# Mutating a helical minibinder against a YceI family protein

The target is a YceI family protein from Emcibacteraceae; the sequence shown may be a single domain of it.

Target sequence: MTRIFALLGLLLLFPQAGLSADWAVDPAKSRLGFSSIQTGQPFEGVFKNWSAKISLDPDDLSAASIRVEIDMASVDTSDMQRDSVLPEVEWFDVAHFPKAVFESKNVRLIEGNKYEAEGTLTIRGIGKKVLLPFTLEIDGAVAQAAGGLTLVRTDFGVGQNMWASGQWIGLEVKVTFEIRASTGE

The binder is a 71-residue helical minibinder.

Starting design: EDEDEDEQEERQLLFDFIMMYKMVKKIFRKNGGEEIAKKIIKILEYYFRKHPKYLEIYVIILILLLRELRR

Predicted starting complex, target first:
């Protein structure tokens, strides 16, 4: 208790320059995508509408904070059949769960420009702890990050009933992102 | 390899039959009147482009589904 209050007080006494670096994502130069298998054939999709609140200072990761909100109705796999069904109850159930959320306050440097965010990914109302590896390159006021992870969709209740076995749609989903962001420095 | 290609085609055709059924049910659940007709036409156009050899089968299945769902 006492140490927690002293730490908060100490943070207030220091200049804010290194407490967090707020990054604004450039949606035109960023992508949140995924790939999977349908009846033995690979397909890709993107989420066209998502936002991120990113506070990350590579020189002080202890104050890192990442929150990504994804509009699940914005899924686009360039296929009418998939895109008609993905929002429905057996899949994303966007009427009840319009957003997926990733949130992390634990970012660590692995080596070089490789980082790992430990956080909670919530899809279809089910939260799971995940480790999100990514690379980060900063050049002045611009950052570029790239990373991804492999999920098992049924861990989140995505694809129920006949879809749960993986017979038609693969259980593994490869998520990838490329983010370009800037700071108001 | 020929067997793999035939099995893959059969799997895709069966998948597409199942998906057409689910899309048609959604159309009748969420729409009325003129919008139903417009969306059914779009489904026929989609499956014609995807499986032109099987268009007659898709039309027959769609007619049978429409009769079932009109209740």
């Amino acid at each position: 208790m006492t140490r927690i209050f002293a730490l908060l007080g100490l943070l207030l006494l220091f200049p804010q320059a290194g407490l967090s670096a707020d990054w604004a994502v450039d949606p035109a130069k960023s992508r949140l995508g995924f790939s999977s298998i349908q009846t033995g054939q690979p397909f890709e999709g993107v989420f066209k509408n998502w936002s991120a609140k990113i506070s990350l200072d590579p020189d002080d990761l202890s104050a890192a904070s990442i929150r990504v909100e994804i509009d699940m109705a914005s899924v686009d796999t360039s296929d009418m059949q998939r895109d008609s069904v993905l929002p429905e109850v057996e899949w994303f159930d966007v009427a009840h769960f319009p957003k997926a959320v990733f949130e992390s306050k634990n970012v660590r440097l692995i080596e070089g420009n490789k980082y790992e965010a430990e956080g909670t990914l919530t899809i279809r109302g089910i939260g799971k702890k995940v480790l999100l590896p990514f690379t980060l390159e900063i050049d002045g006021a611009v950052a570029q990050a790239a990373g991804g992870l492999t999920l098992v969709r049924t861990d989140f209740g995505v694809g129920q009933n006949m879809w749960a076995s993986g017979q038609w749609i693969g259980l593994e989903v490869k998520v990838t992102f490329e983010i370009r962001a800037s700071t108001g420095e | 390899e020929d067997e793999d290609e035939d099995e893959q085609e059969e799997r895709q055709l069966l998948f597409d039959f199942i998906m057409m059924y689910k899309m048609v049910k959604k159309i009748f659940r969420k729409n009325g009147g003129e919008e139903i007709a417009k969306k059914i036409i779009k489904i026929l156009e989609y499956y014609f482009r995807k499986h032109p050899k099987y268009l007659e089968i898709y039309v027959i299945i769609l007619i049978l589904l429409l009769r079932e769902l009109r209740r």

The site on the target comprises Gln38 and Gln41 in strands, Met80, Gln81, Arg82, Ser84 and Val85 in helical structure, and the loop residues Thr39, Asp79, Glu88, Glu90, Met162, Trp163, Trp168 and Ile169. The binder meets it with helices 1 and 2.

All structures here are computed, and every statement about binding rests on a prediction of the interface, not a measurement. Each trial mutates the best design so far, called the incumbent, and is compared with it. Mutations always refer to the binder.

## Trial 1: Gln8→Ser/Gln12→Asn/Phe15→Met/Tyr46→His

Predicted affinity decreases sharply with these four mutations, and the variant has no reliable placement on the target. In the incumbent, Gln8 and Gln12 hydrogen-bond to the target's Thr39, the former through its backbone. Phe15 lies among target residues Gln38, Thr39, Gln81, Trp163, Trp168 and Ile169, while Tyr46 hydrogen-bonds to the target's Asp79. Shorter polar side chains and the loss of a phenyl ring could each matter, but their effects cannot be separated.

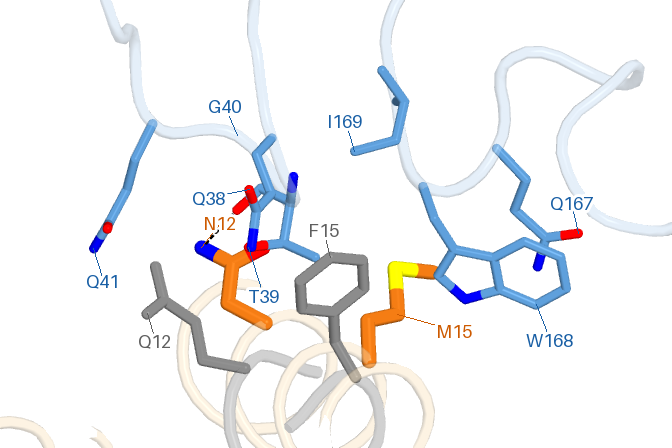
Phe15→Met and Gln12→Asn near target Thr39, Trp168 and Ile169, with old side chains gray, new ones orange and target residues blue. These views use one predicted model apiece and draw its polar contacts as dashes; the description keeps to bonds found in a majority of the models.

## Trial 2: Tyr21→Lys

This variant is a far poorer predicted binder, with no dependable pose. Tyr21, in helix 1, makes no steady contact with the target, so interface contacts do not explain the result. An indirect effect through the surrounding binder residues is possible.

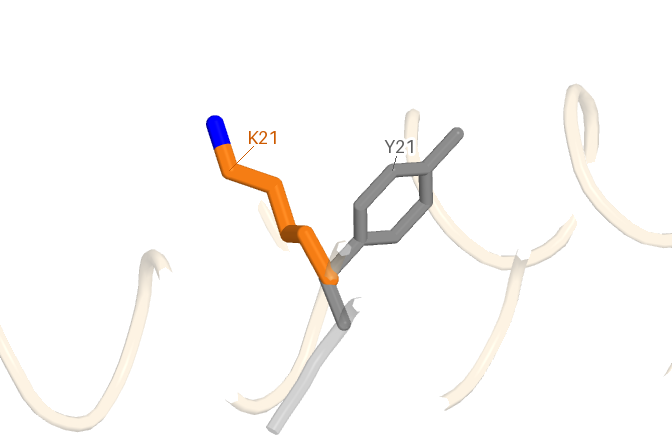
Tyr21→Lys, with no target residue near enough to be drawn.

## Trial 3: Ile18→Pro/Lys22→Ala

The double mutant underperforms heavily in silico, and its position on the target is uncertain. Ile18 normally rests against the target's Met162, Trp163 and Trp168, while Lys22 lies along Trp163 and forms a salt bridge with the target's Glu90. Proline lacks the backbone NH needed for helical hydrogen bonding, making distortion of helix 1 a plausible cause, though it is not tested alone.

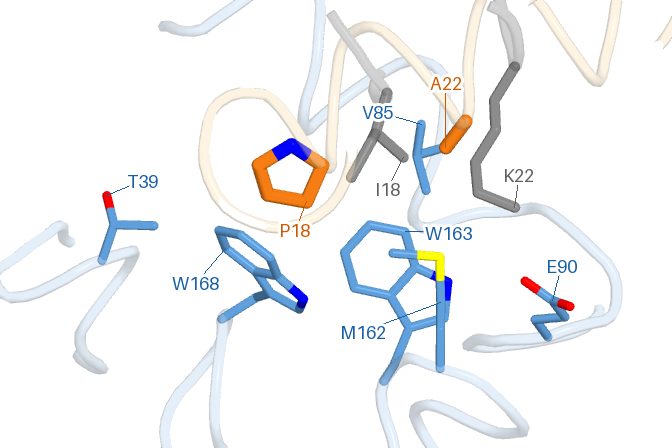
Ile18→Pro and Lys22→Ala beside target Glu90, Met162, Trp163 and Trp168.

## Trial 4: Lys22→Tyr

Predicted affinity is essentially unchanged, and the incumbent stays. The salt bridge to the target's Glu90 and the packing against Trp163 both disappear, and tyrosine only grazes the target's Val85 and Glu90. The salt bridge therefore seems dispensable, perhaps because an exposed ion pair gains little over the hydration of its separate charges.

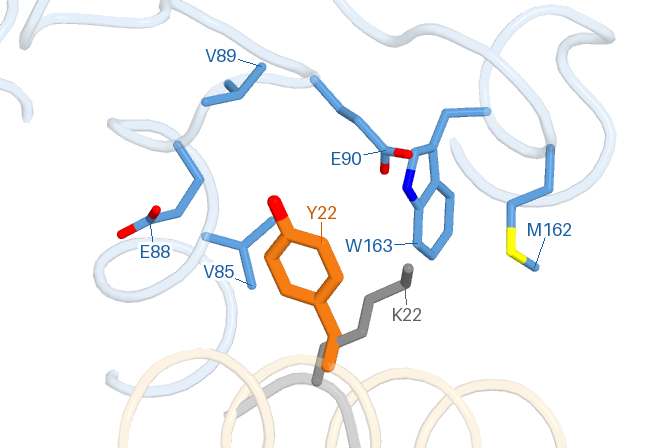
Lys22→Tyr near target Val85, Glu90 and Trp163.

## Trial 5: Tyr46→Glu

Here predicted affinity decreases steeply, and no convincing complex emerges. Tyr46 reaches from helix 2 to lie against the target's Asp79, Met80 and Gln81 and to hydrogen-bond with Asp79. Glutamate removes the ring and would bring a negative charge toward that aspartate. Lost packing and bonding, possibly compounded by repulsion, are likely explanations.

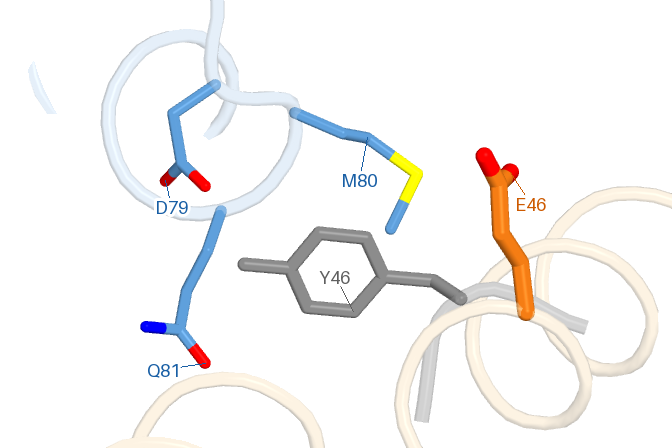
Tyr46→Glu, overlaid on the incumbent's pose, beside target Asp79, Met80 and Gln81.

## Trial 6: Arg11→Trp/Leu14→Ile/Tyr47→Asp/Lys50→Arg

The result is a much poorer predicted binder whose pose is unresolved. In the incumbent, Leu14 contacts the target's Trp168 and Tyr47 hydrogen-bonds to its Gln81. Arg11 only brushes target Thr39, Gln167 and Trp168, as Lys50 does Gln81. Aspartate may be too short to replace Tyr47, and β-branched isoleucine may fit Trp168 less well, but no single cause is established.

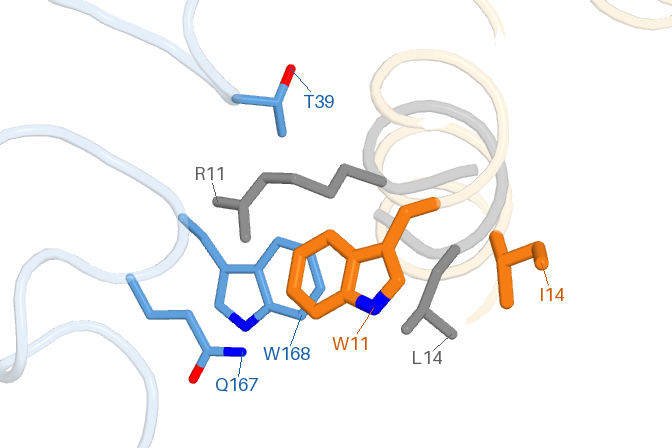
Arg11→Trp and Leu14→Ile, overlaid on the incumbent's pose, near target Thr39, Gln167 and Trp168.

## Trial 7: Gln12→Pro/Lys26→Arg/Arg29→Gln/Lys50→Ile

This combination underperforms by a wide margin in silico and cannot be placed with confidence. Lys26 and Arg29 both form salt bridges with the target's Glu88, and Lys26 also hydrogen-bonds to the backbone of its Ser84. The mutations reshape one cation and neutralize the other. They also put a helix-disrupting proline in place of Gln12, the partner of target Thr39, and a nonpolar group near target Gln81. Any of these might contribute.

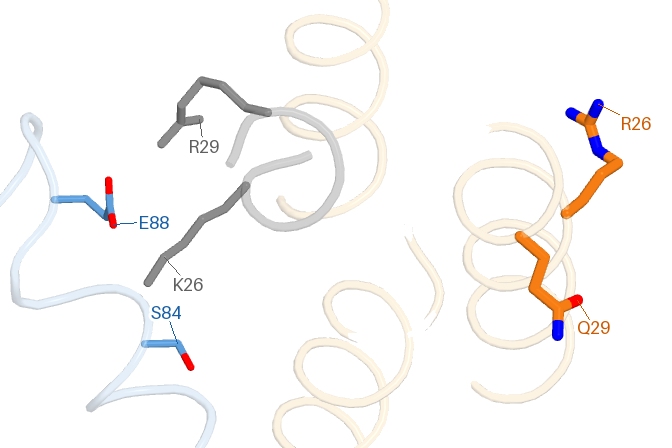
Lys26→Arg and Arg29→Gln, overlaid on the incumbent's pose, near target Ser84 and Glu88.

## Trial 8: Phe15→Ile

With this one mutation, predicted affinity decreases greatly and the pose becomes unreliable. The Phe15 ring spans the site from the target's Gln38, Thr39 and Gln81 to its Trp163, Trp168 and Ile169. Isoleucine is also hydrophobic, but is shorter, branched and not flat. The position apparently needs the right shape as well as a nonpolar surface.

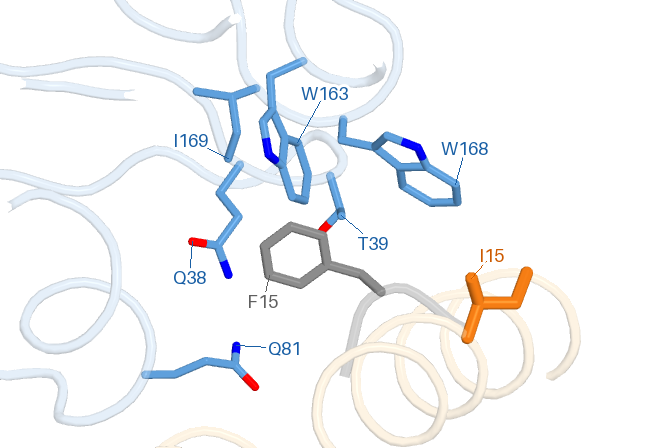
Phe15→Ile, overlaid on the incumbent's pose, among target Thr39, Gln81, Trp163, Trp168 and Ile169.

## Trial 9: Lys22→Arg/Tyr46→Ser

The pair gives a far poorer predicted binder, without a trustworthy pose. Arginine preserves the charge facing the target's Glu90, whereas serine is too small to cover its Asp79, Met80 and Gln81 as tyrosine does. Trials 4 and 5 make position 46 the likelier cause, although that remains an inference.

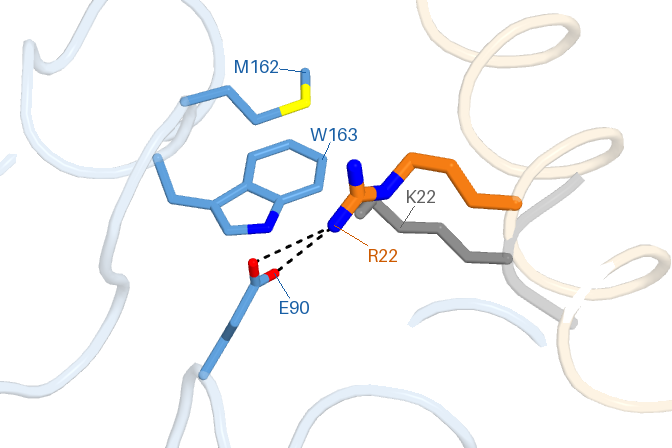
Lys22→Arg beside target Glu90, Met162 and Trp163.

## Trial 10: Ala37→Glu/Lys39→Glu

Predicted affinity increases, and both mutations pass into the new incumbent. Neither helix 2 position touches the target steadily, before or after, and the binder's Lys30 actually loses a salt bridge to the target's Glu88. Contacts do not account for the gain. Glutamates early in a helix can complement its dipole and pair with nearby lysines, so a steadier binder fold is one possibility.

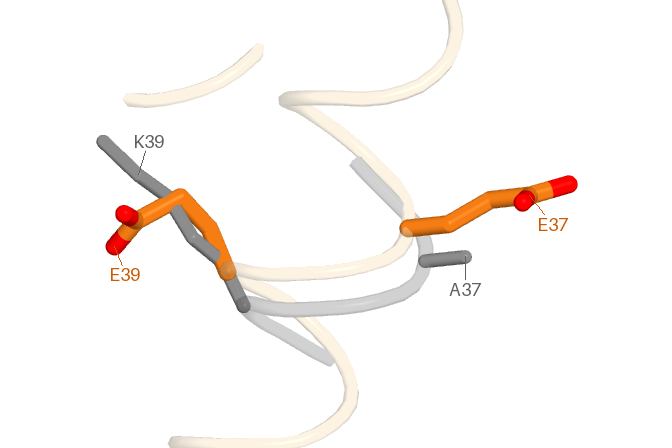
Ala37→Glu and Lys39→Glu, with no target residue close enough to appear.

## Trial 11: Arg11→Ser/Met19→Trp

In silico, this variant underperforms severely and finds no well-defined pose. In the current incumbent, Arg11 lies against the target's Thr39 and Trp168, and Met19 fits between its Gln81, Val85 and Trp163. Serine would give up the long chain at position 11, while a rigid indole may crowd the space that flexible methionine fills.

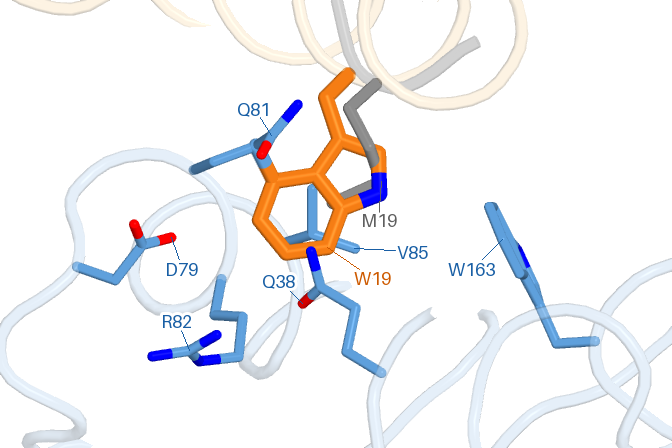
Met19→Trp among target Gln81, Val85 and Trp163.

## Trial 12: Lys42→Tyr/Tyr46→Phe

Predicted affinity decreases by a large margin, leaving the binding geometry uncertain. Phenylalanine retains the ring of Tyr46 but lacks the hydroxyl for bonding to the target's Asp79. That suggests the hydroxyl matters. However, Lys42, which skims the target's Met80, simultaneously loses its charge and gains bulk, and could be responsible instead.

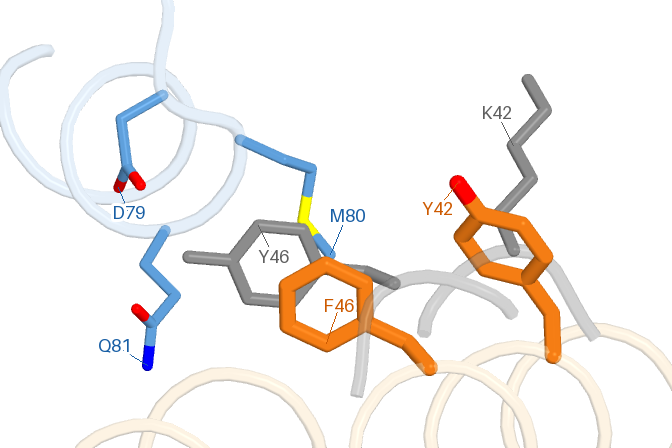
Tyr46→Phe and Lys42→Tyr near target Asp79, Met80 and Gln81.

## Trial 13: Arg11→Asn/Asp16→Ser/Met19→Leu/Met23→Leu

These mutations make a much poorer predicted binder with no credible pose. Three affect the binder's hold on the target's Gln81: Asp16 hydrogen-bonds to it, and Met19 and Met23 pack against it, with Met23 also meeting target Ser84. Serine and branched leucine may lack the necessary reach. Asparagine likewise shortens the side chain facing target Trp168, so the cause remains open.

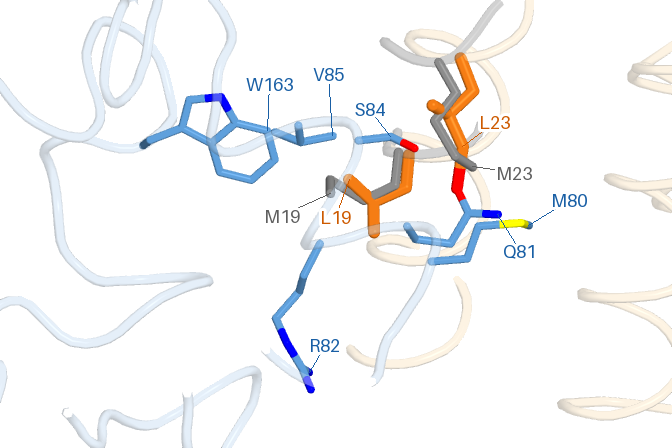
Met19→Leu and Met23→Leu beside target Gln81, Ser84, Val85 and Trp163.

## Trial 14: Phe15→Tyr/Asp16→Lys

The variant underperforms markedly in silico, and its docking is unreliable. Tyrosine adds a hydroxyl to the closely surrounded Phe15 ring, where there may be no room for it. Lysine reverses the charge of Asp16 and replaces an acceptor for the target's Gln81 with a donor. Either change could disturb the center of the interface.

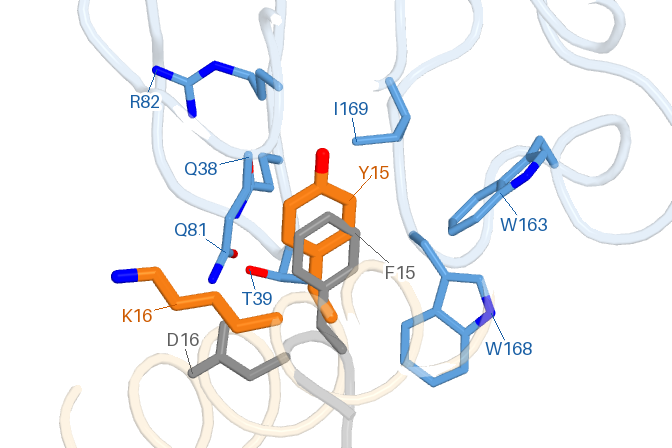
Phe15→Tyr and Asp16→Lys near target Gln81, Arg82, Trp163 and Trp168.

## Trial 15: Arg11→Tyr/Ile43→Thr

Predicted affinity decreases substantially. Tyr11 keeps arginine's packing against the target's Thr39 and Trp168 and adds a hydrogen bond to the backbone of its Gln167. Meanwhile, Thr43 loses isoleucine's light touch on the target's Met80. Elsewhere, the binder's Ile18 parts from target Trp163, and Met23 and Lys26 both lose their contacts with target Ser84. One or both mutations may shift helix 1, so that a local gain comes with losses farther along it.

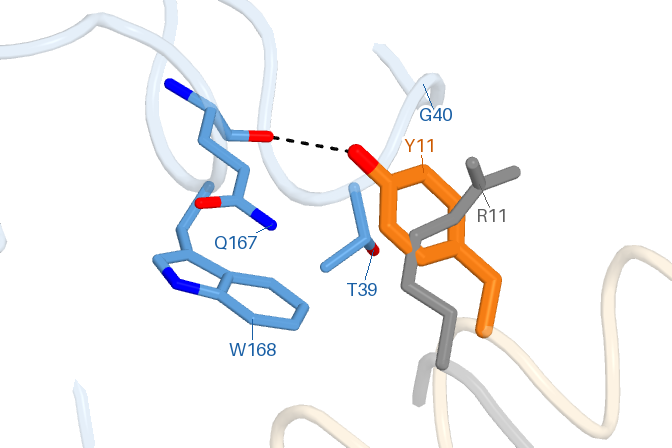
Arg11→Tyr near target Thr39, Gln167 and Trp168.

## Trial 16: Gln12→Ile

The isoleucine variant outperforms the incumbent in silico and replaces it. Gln12 hydrogen-bonds to the target's Thr39, whereas Ile12 makes only glancing contact with it. That bond is evidently not required. A nonpolar side chain may be cheaper to shield from water here, but the contacts alone do not explain the improvement.

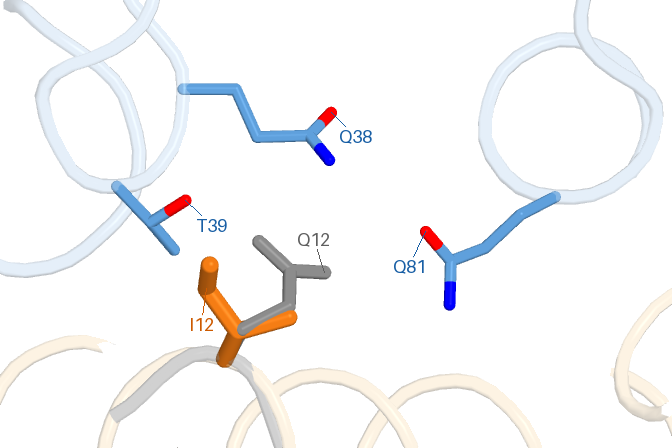
Gln12→Ile near target Gln38, Thr39 and Gln81.

## Trial 17: Tyr21→Lys/Leu55→Ala/Val59→Lys/Ile61→Val

The quadruple mutant is a better predicted binder and becomes the incumbent. Position 21 in helix 1 and the three positions in helix 3 have no steady target contact in either design. Together, the mutations reduce hydrophobic bulk and may alter how the binder's helices pack, but none can be credited individually. Tyr21→Lys was strongly unfavorable alone in trial 2, so its effect appears to depend on the rest of the sequence.

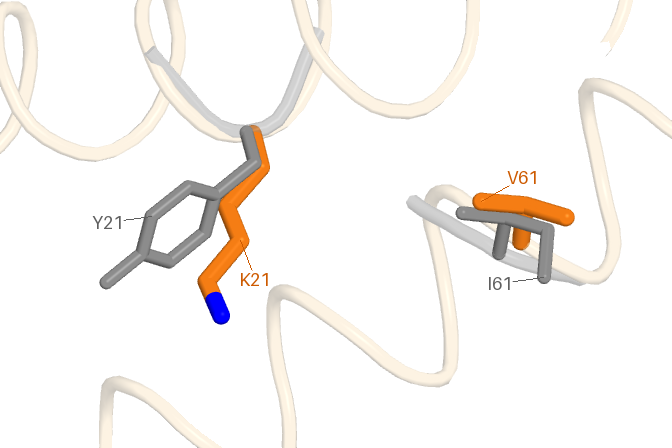
Tyr21→Lys and Ile61→Val, with no target residue within drawing range.

## The final design

The best design carries Gln12→Ile/Tyr21→Lys/Ala37→Glu/Lys39→Glu/Leu55→Ala/Val59→Lys/Ile61→Val, from trials 10, 16 and 17.

Final sequence: EDEDEDEQEERILLFDFIMMKKMVKKIFRKNGGEEIEKEIIKILEYYFRKHPKYAEIYKIVLILLLRELRR

It is a far better predicted binder than the starting design, and its interface is modelled with confidence. Most original contacts persist, and the binder's Lys50 now hydrogen-bonds to the target's Gln81.

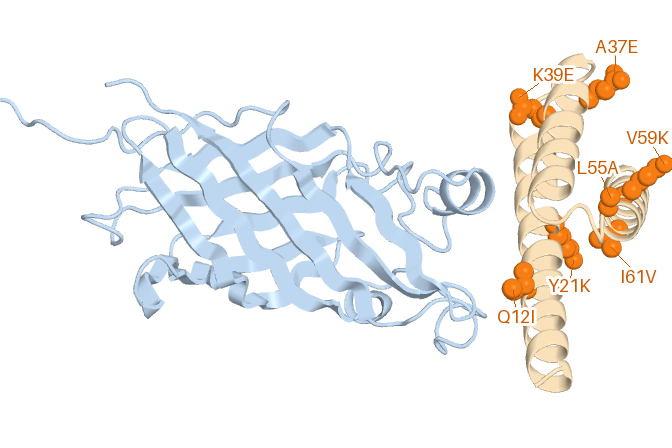
The final complex, with the target pale blue, the binder pale orange and side chains that differ from the start as orange spheres.

## What this target wants from a binder

The predictions favor a helix that presents nonpolar side chains to the target's Trp163 and Trp168. Binder Phe15 is central, flanked by Leu14, Ile18 and Met19, with Arg11 and Met23 extending the packing. They also favor tyrosine at binder position 46, against the target's Asp79, Met80 and Gln81. Positions 15 and 46 have the firmest support, since a single mutation at either causes a large predicted loss.

Around this core, the favored design offers the target's Gln81 hydrogen-bonding partners in Asp16, Tyr47 and Lys50. It meets the target's Glu88 with the cations Lys26 and Arg29, and the backbone of target Thr39 with Gln8. These residues are mutated only in combinations, so their individual importance is less certain. Position 22 tolerates tyrosine in place of its salt-bridging lysine, and position 12 favors isoleucine over a hydrogen-bonding glutamine.

The predictions argue against replacing Phe15 with a smaller branched residue or putting an acid at position 46. More tentatively, they discourage proline in helix 1 and reshaping Met19. They favor keeping the core intact while varying its edge and the positions away from the target, with each change judged in the context of the whole sequence.